# Fitting an antibody to the mixed surface of TusB

How can one binder cover a greasy tryptophan while satisfying the charged and polar groups beside it? Burying hydrophobic surface usually helps, but polar groups stripped of water need new partners. That is the problem at this largely helical site on sulfurtransferase complex subunit TusB, from a Xanthomonadales bacterium.

Target sequence: MATLHQLLSSDPRAAADCAALLVAGDEVLLVDAGVEMLGATGSLETLRHLVSDHRVHALRADVVARGLAWHAEQHAVALLSDRDWVDRVRAHQRVISWR

Starting antibody Fv: VH: QVQLVQSGSEVKKPGASVTVSCKASGYTFTIYGIHWVRQAPGQGLEWIGWIAVFNGETNYGQKFEDRVSMTRETSISTAYMELRSLRSDDTAVYYCLTTSFDDENAKTYWGQGTLVTVSS VL: DIQMTQSPSTLSASVGDRVTITCRASQTVDDFLAWYQQKPGKAPNILIYKASNLQNGVPARFSGGGSGTEFTLTISGLQPDDFATYYCQQSKQKPATFGQGTKVEIK

Computed backbone of the complex, before any changes:
Amino acid sequence: MATLHQLLSSDPRAAADCAALLVAGDEVLLVDAGVEMLGATGSLETLRHLVSDHRVHALRADVVARGLAWHAEQHAVALLSDRDWVDRVRAHQRVISWR
Amino acid sequence: QVQLVQSGSEVKKPGASVTVSCKASGYTFTIYGIHWVRQAPGQGLEWIGWIAVFNGETNYGQKFEDRVSMTRETSISTAYMELRSLRSDDTAVYYCLTTSFDDENAKTYWGQGTLVTVSS
Amino acid sequence: DIQMTQSPSTLSASVGDRVTITCRASQTVDDFLAWYQQKPGKAPNILIYKASNLQNGVPARFSGGGSGTEFTLTISGLQPDDFATYYCQQSKQKPATFGQGTKVEIK
């Protein structure tokens, strides 16, 4: 796993900028307000290929705080615990955050 | 490799309760929820409800809300569905299912089904 | 609740035929629509998720189409293994309702 991309907002421009830099082996993690991409007013369209490949995840604490567990299920987006998140950061060569 | 193994068939009288268990293996149990679905003999599929494994949050179909409880025990990777005040029209095969993460795409895995027969 | 209506309820077909099953929703479900295959005495298996995405391991002769309120499942070149009952299911909103099913029978 080369780069872990963290999306911190649901701004479509942040997602598009992230998508433009993705390479094979990269993962995306929705954190903080970024989990709102799962909701009724959000969109995962710019990341559809990674969603289909199950390389988009969301931080469980942030999803639960916003009542988005069902939405994550609809999108087939796995939820990571805080420990899982730390392990993913340690496992990647690089972490990039997008706002 | 993902398996959902359900408890065995049950015969119950009207007014009784039944609990069906669903033991998961081959994936991290807490990542996705568990759905429960039933199928009466010769009939179609009917969604009963869903449980978020990681915190126990539930959502039930309105038809079942007063009679169903869904729980889980994460230490043994097992989900439970209890249906109370059984009626003869609750006779059905009850399934658990999950959408589990894998390397390529989401997969939906179904348990083998548990026949619950309600008769006097 | 969102009602899902399949047509036809039963169809007779021969090996090699192209068959199409339609699923209609009582209100938009966007693309949150899945197709399942069920053989007698067995649990259903998913074929298609999110309207048109073929589940890994499912033969390419299966395809899904549509969005909003109208969806199709198409089997191109029906095989003996494909004689089964097919269900659509929406997951846009709870309860995640199923269509009533379409039985595909050998002619």

Every structure and binding effect here comes from computation rather than measurement. H: and L: mark the antibody's heavy and light chains, and target residues have no prefix. Numbering is sequential along each chain.

In the starting model, H:H35, H:W47, H:W50 and L:K94 surround W70, and H:H35 hydrogen-bonds to E73. H:F54 rests against R60, V64 and A69, while L:F32 covers Q74 and H75. Each variant is built from and compared with the working design, the best so far.

## Variant 1

Q: What does H:G33K do in CDR-H1?

A: It underperforms in silico. The glycine only grazes E73, and the lysine variant has no reliable pose. Despite the complementary charge, a long side chain may not fit here.

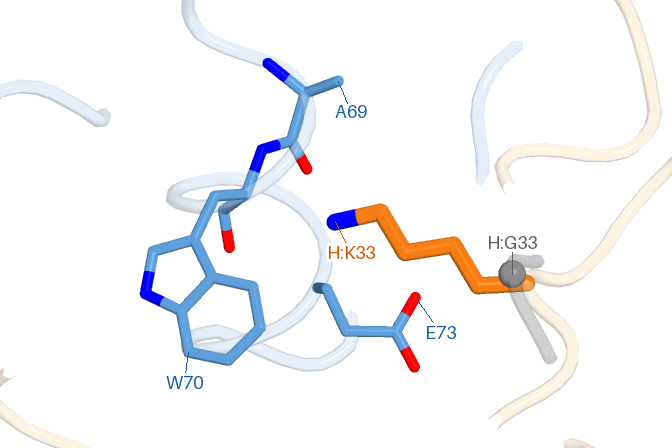
H:G33K overlaid on the earlier pose near A69, W70 and E73, with the old residue gray, the new orange and the target blue. In every panel, a dashed line is a polar contact in that particular model; the description keeps to bonds found in a majority of the models.

## Variant 2

Q: How does H:Y32E fare next door?

A: Predicted affinity is lower. The tyrosine merely brushes A78, and the glutamate cannot be placed confidently, so the contacts leave the loss unexplained.

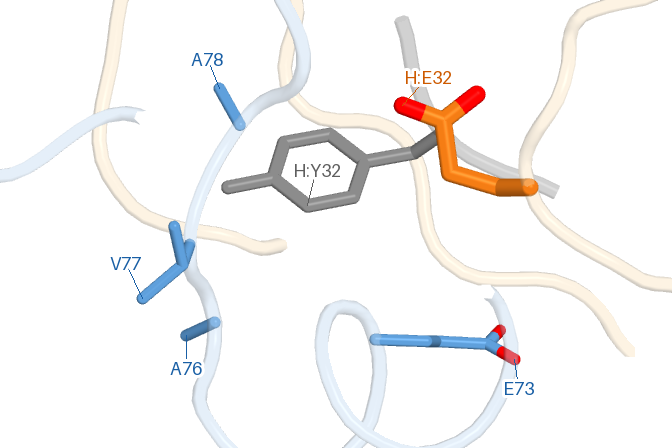
H:Y32E beside E73, A76, V77 and A78.

## Variant 3

Q: What about H:I31S, H:F54L and L:A96T together?

A: They come out behind in the prediction, with no dependable pose. Beforehand, H:I31 skims L79, L:A96 skims W70, and H:F54 in CDR-H2 lies against R60, V64 and A69. No mutation can be blamed individually.

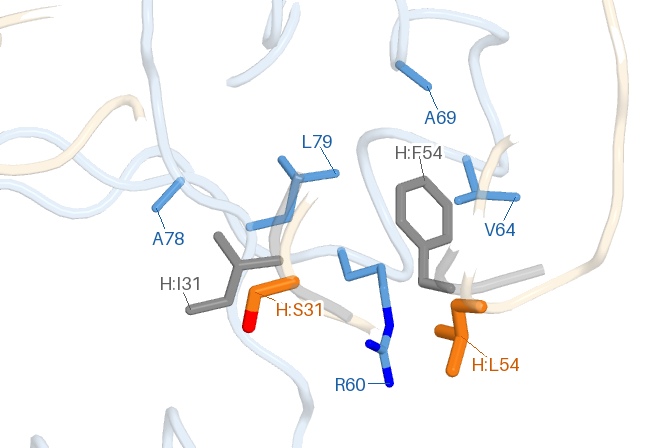
H:F54L and H:I31S overlaid on the earlier pose, near R60, V64, A69 and L79.

## Variant 4

Q: What follows from H:Y32R, H:H35N and L:F32Y?

A: The set is inferior by the score, and its geometry is uncertain. It alters a marginal contact with A78, the histidine serving W70 and E73, and the ring over Q74 and H75. Any of these could matter.

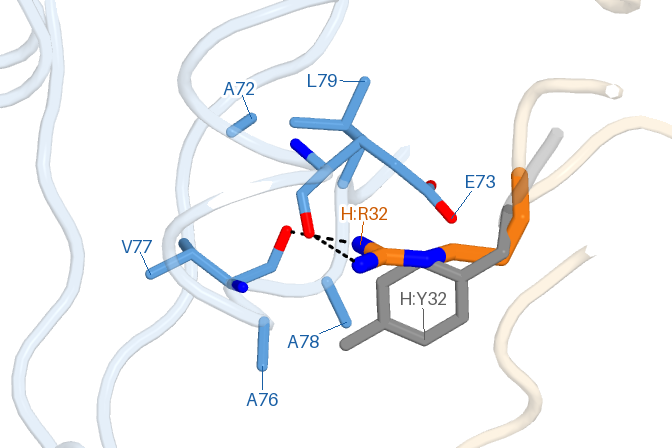
H:Y32R near E73, A76, V77 and A78.

## Variant 5

Q: How does L:F32N alone affect the design?

A: It is predicted to be deleterious. No trustworthy pose emerges, but a small polar amide in CDR-L1 probably covers Q74 and H75 less well than phenylalanine.

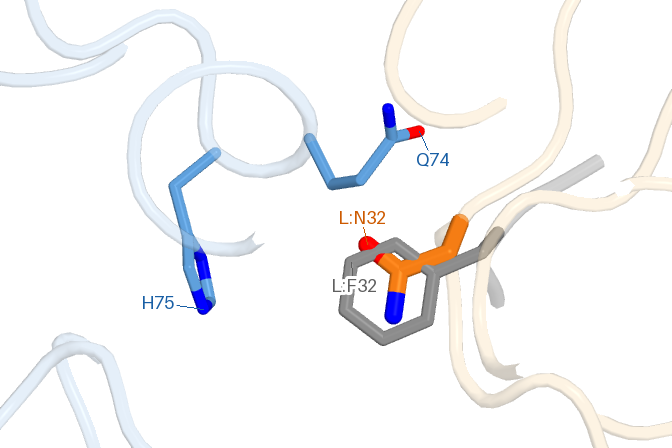
L:F32N beside Q74 and H75.

## Variant 6

Q: What happens with H:W50M, H:F101Y and H:N105H?

A: This variant underperforms in silico and cannot be positioned reliably. The original CDR-H3 residues only graze A78 and H54, whereas H:W50 presses against A69 and W70. Losing its broad ring is a plausible cause, though not an isolated one.

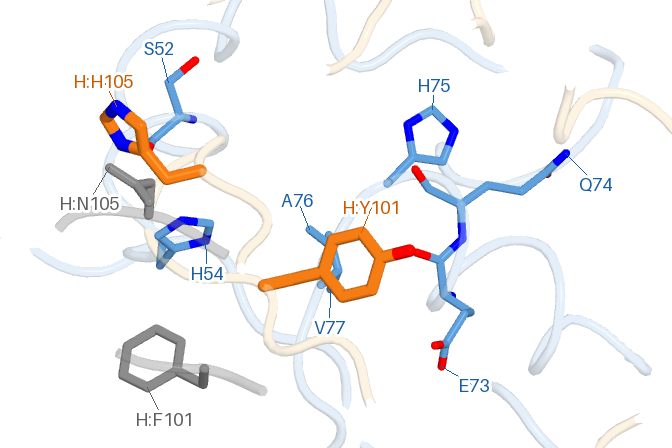
H:F101Y and H:N105H overlaid on the earlier pose, near H54, E73, A76 and V77.

## Variant 7

Q: Where does L:F32M land?

A: It comes out behind in the prediction, again without a clear pose. Methionine is greasy but flexible, suggesting that hydrophobicity alone does not reproduce the ring's fit against Q74 and H75. The starting sequence remains the working design.

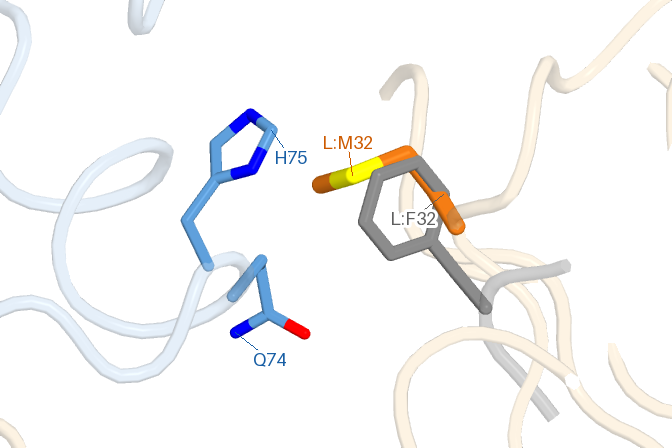
L:F32M beside Q74 and H75.

## Variant 8

Q: What does H:T99K do in CDR-H3?

A: It outperforms the working design in silico and is kept. Threonine scarcely reaches E73, while the longer lysine lies against it. Opposite charges probably help, although no salt bridge is modelled.

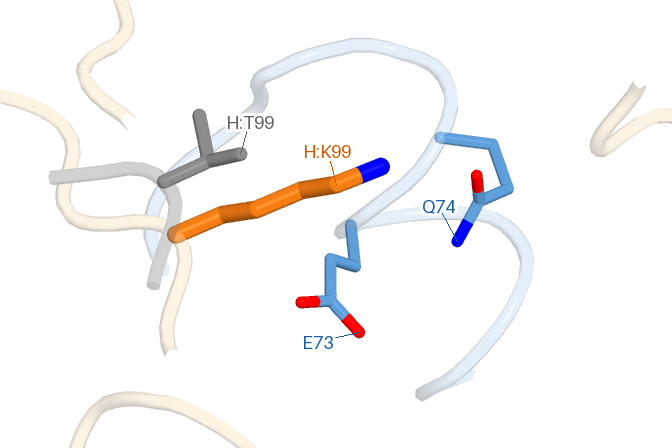
H:T99K beside E73 and Q74.

## Variant 9

Q: How do H:F54L, H:E104S and L:F32V combine?

A: They are predicted to be neutral and are not adopted. Leucine preserves packing against R60 and V64, serine loses a backbone hydrogen bond to H54, and valine keeps Q74 but releases H75. New contacts may compensate: L:Y49 settles against H54 and A76, and L:K50 hydrogen-bonds to H75.

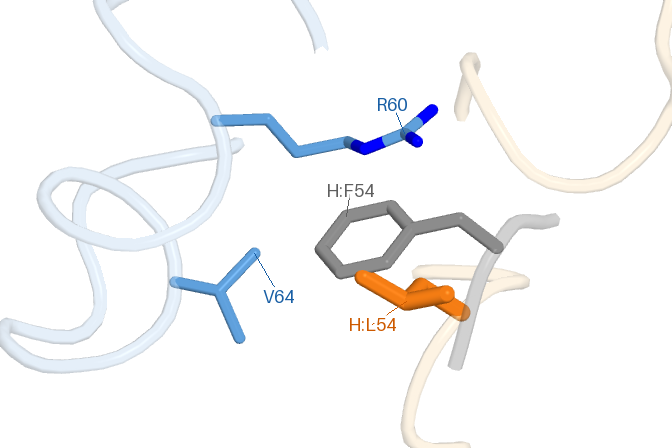
H:F54L beside R60 and V64.

## Variant 10

Q: What comes of L:K94R in CDR-L3?

A: Predicted affinity is higher, and the mutation carries forward. Both residues lean on W70, so the contacts show no clear difference. Arginine's flat, cationic end may suit the indole ring better.

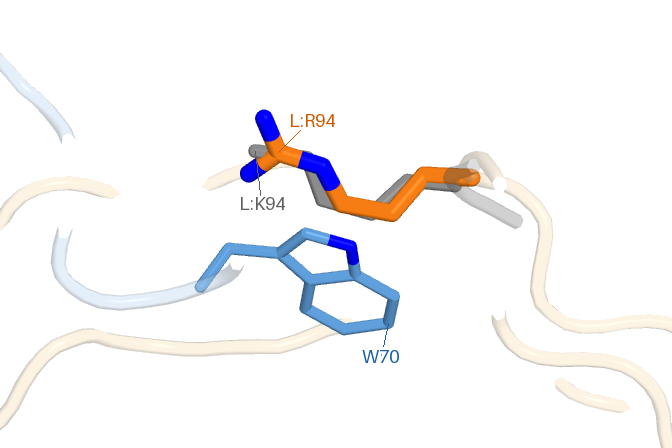
L:K94R beside W70.

## Variant 11

Q: How does H:F101I fare in CDR-H3?

A: It is inferior by the score and is dropped. Phenylalanine has no stable target contact, whereas isoleucine nestles against A76, V77 and A78, and H:E104 gains a backbone hydrogen bond to H54. These gains do not explain the result, a reminder that added contacts need not improve a design.

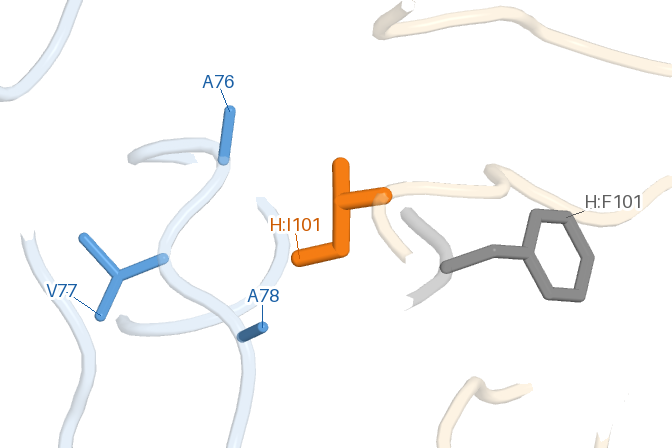
H:F101I beside A76, V77 and A78.

## Variant 12

Q: What about H:G33K, H:H35K and H:W50I?

A: Predicted affinity is far lower, with no credible pose. In the working design, H:H35 and H:W50 both touch W70 and hydrogen-bond to E73, with H:G33 close by. The mutations probably disrupt this arrangement, and extra positive charge does not rescue it.

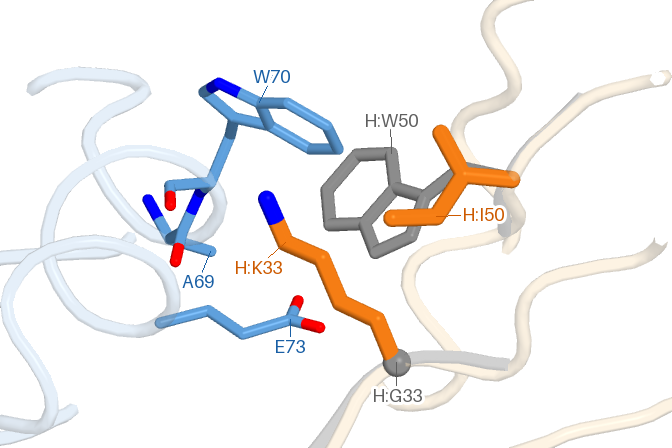
H:G33K and H:W50I overlaid on the earlier pose, near A69, W70 and E73.

## Variant 13

Q: What results from H:D102F, L:Y49R and L:S91R?

A: The variant comes out far behind in the prediction, its pose unresolved. H:D102 has no lasting target contact, but framework residue L:Y49 hydrogen-bonds to H54, and L:S91 bonds to Q74 while touching W70. Arginine may be too long for these polar contacts.

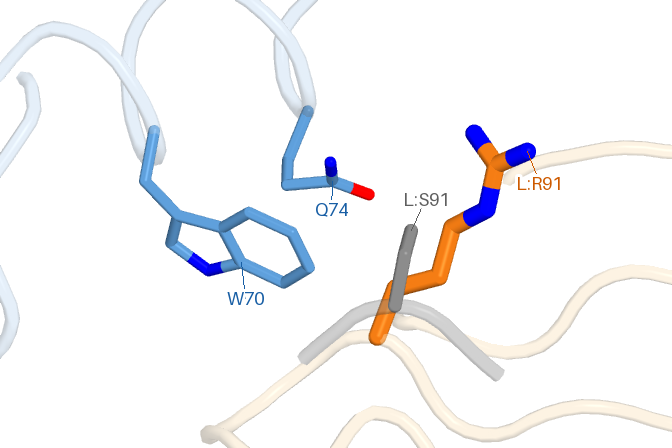
L:S91R beside W70 and Q74.

## Variant 14

Q: How does pairing H:W50L with L:F32H turn out?

A: It is predicted to be strongly deleterious, and no convincing pose forms. Leucine cannot supply tryptophan's hydrogen bond to E73 and offers A69 and W70 less surface. Histidine puts a more polar ring at the position facing Q74 and H75. Their effects cannot be separated.

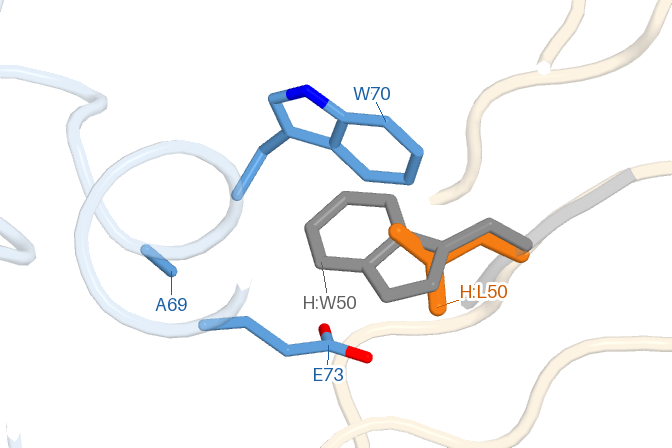
H:W50L overlaid on the earlier pose, near A69, W70 and E73.

## Variant 15

Q: What do H:S100L, H:F101I and H:N105G do to CDR-H3?

A: Together they are superior by the score, and all enter the working design. Isoleucine meets E73, A76, V77 and A78, where phenylalanine makes no consistent contact. Neither residue at H:100 engages the target steadily, and H:105 still only brushes H54. Since H:F101I alone underperforms, its companions may reshape the loop to accommodate it.

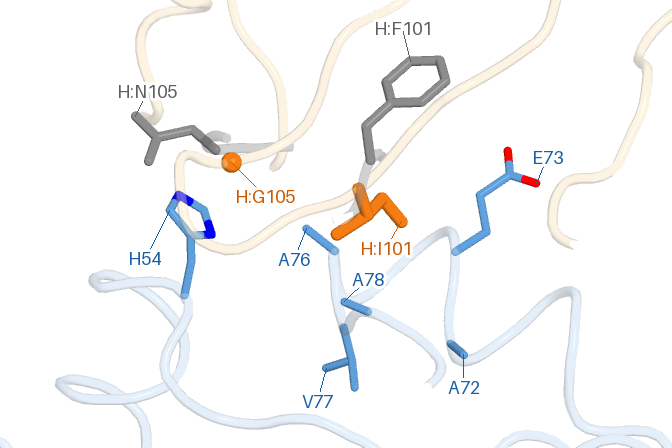
H:F101I and H:N105G near H54, E73, A76, V77 and A78.

## Variant 16

Q: What is the effect of H:I31Y with H:A52E?

A: The pair is predicted to be beneficial and is retained. Where isoleucine skims R60 and L79, H:Y31 rests against R60 and forms a backbone hydrogen bond with it. In CDR-H2, H:E52 reaches A69, which alanine does not. These gains apparently outweigh the losses: H:W50 gives up its A69 contact and E73 hydrogen bond, and L:S91 leaves W70.

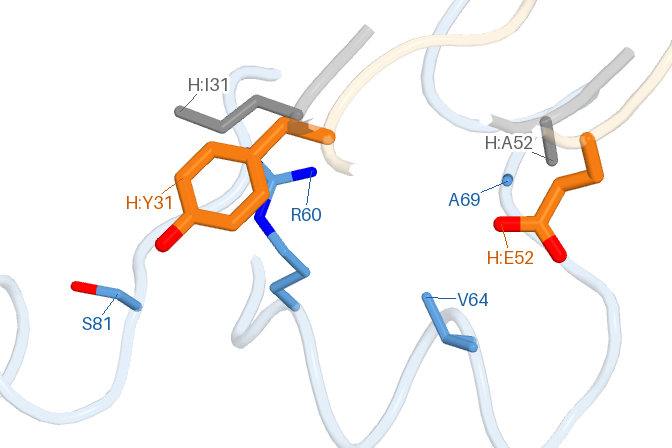
H:I31Y and H:A52E near R60, V64, A69 and S81.

## What TusB wants from a binder

Variant 16 is the best design overall, far ahead of the start in the prediction and with a confidently modelled interface. It carries H:I31Y, H:A52E, H:T99K, H:S100L, H:F101I, H:N105G and L:K94R.

Final sequence: VH: QVQLVQSGSEVKKPGASVTVSCKASGYTFTYYGIHWVRQAPGQGLEWIGWIEVFNGETNYGQKFEDRVSMTRETSISTAYMELRSLRSDDTAVYYCLTKLIDDEGAKTYWGQGTLVTVSS VL: DIQMTQSPSTLSASVGDRVTITCRASQTVDDFLAWYQQKPGKAPNILIYKASNLQNGVPARFSGGGSGTEFTLTISGLQPDDFATYYCQQSKQRPATFGQGTKVEIK

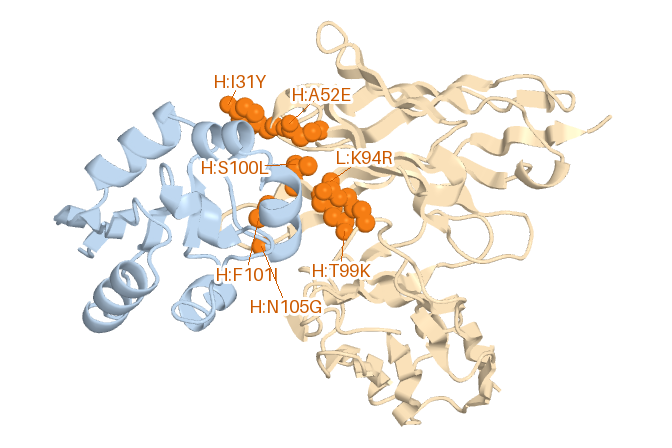
The final complex, with TusB pale blue, the antibody pale orange and side chains that differ from the start as orange spheres.

The predictions favor enclosing W70 with rings at H:H35, H:W47 and H:W50, joined by L:A96 and an arginine at L:94. For neighboring E73, they favor a hydrogen bond from H:H35 and a lysine at H:99. Only H:T99K and L:K94R earn individual credit as improvements.

Around this center, the favored design puts H:Y31 against R60, H:E52 against A69, H:F54 against V64, and the branched H:I101 across A76 to A78, provided its loop changes with it. L:F32 covers Q74 and H75. Polar partners complete the rim: L:S91 hydrogen-bonds to Q74, L:Y49 to H54, and H:D103 to H57 while forming a salt bridge with R88.

The predictions disfavor lysine at H:33, glutamate at H:32, and asparagine or methionine at L:32, although valine there is tolerated in one combination. They also disfavor every tested combination that replaces H:H35 or H:W50, and the one placing arginines at L:49 and L:91. Overall, they favor keeping the rings around W70 and placing positive charge only where it has room to reach a partner.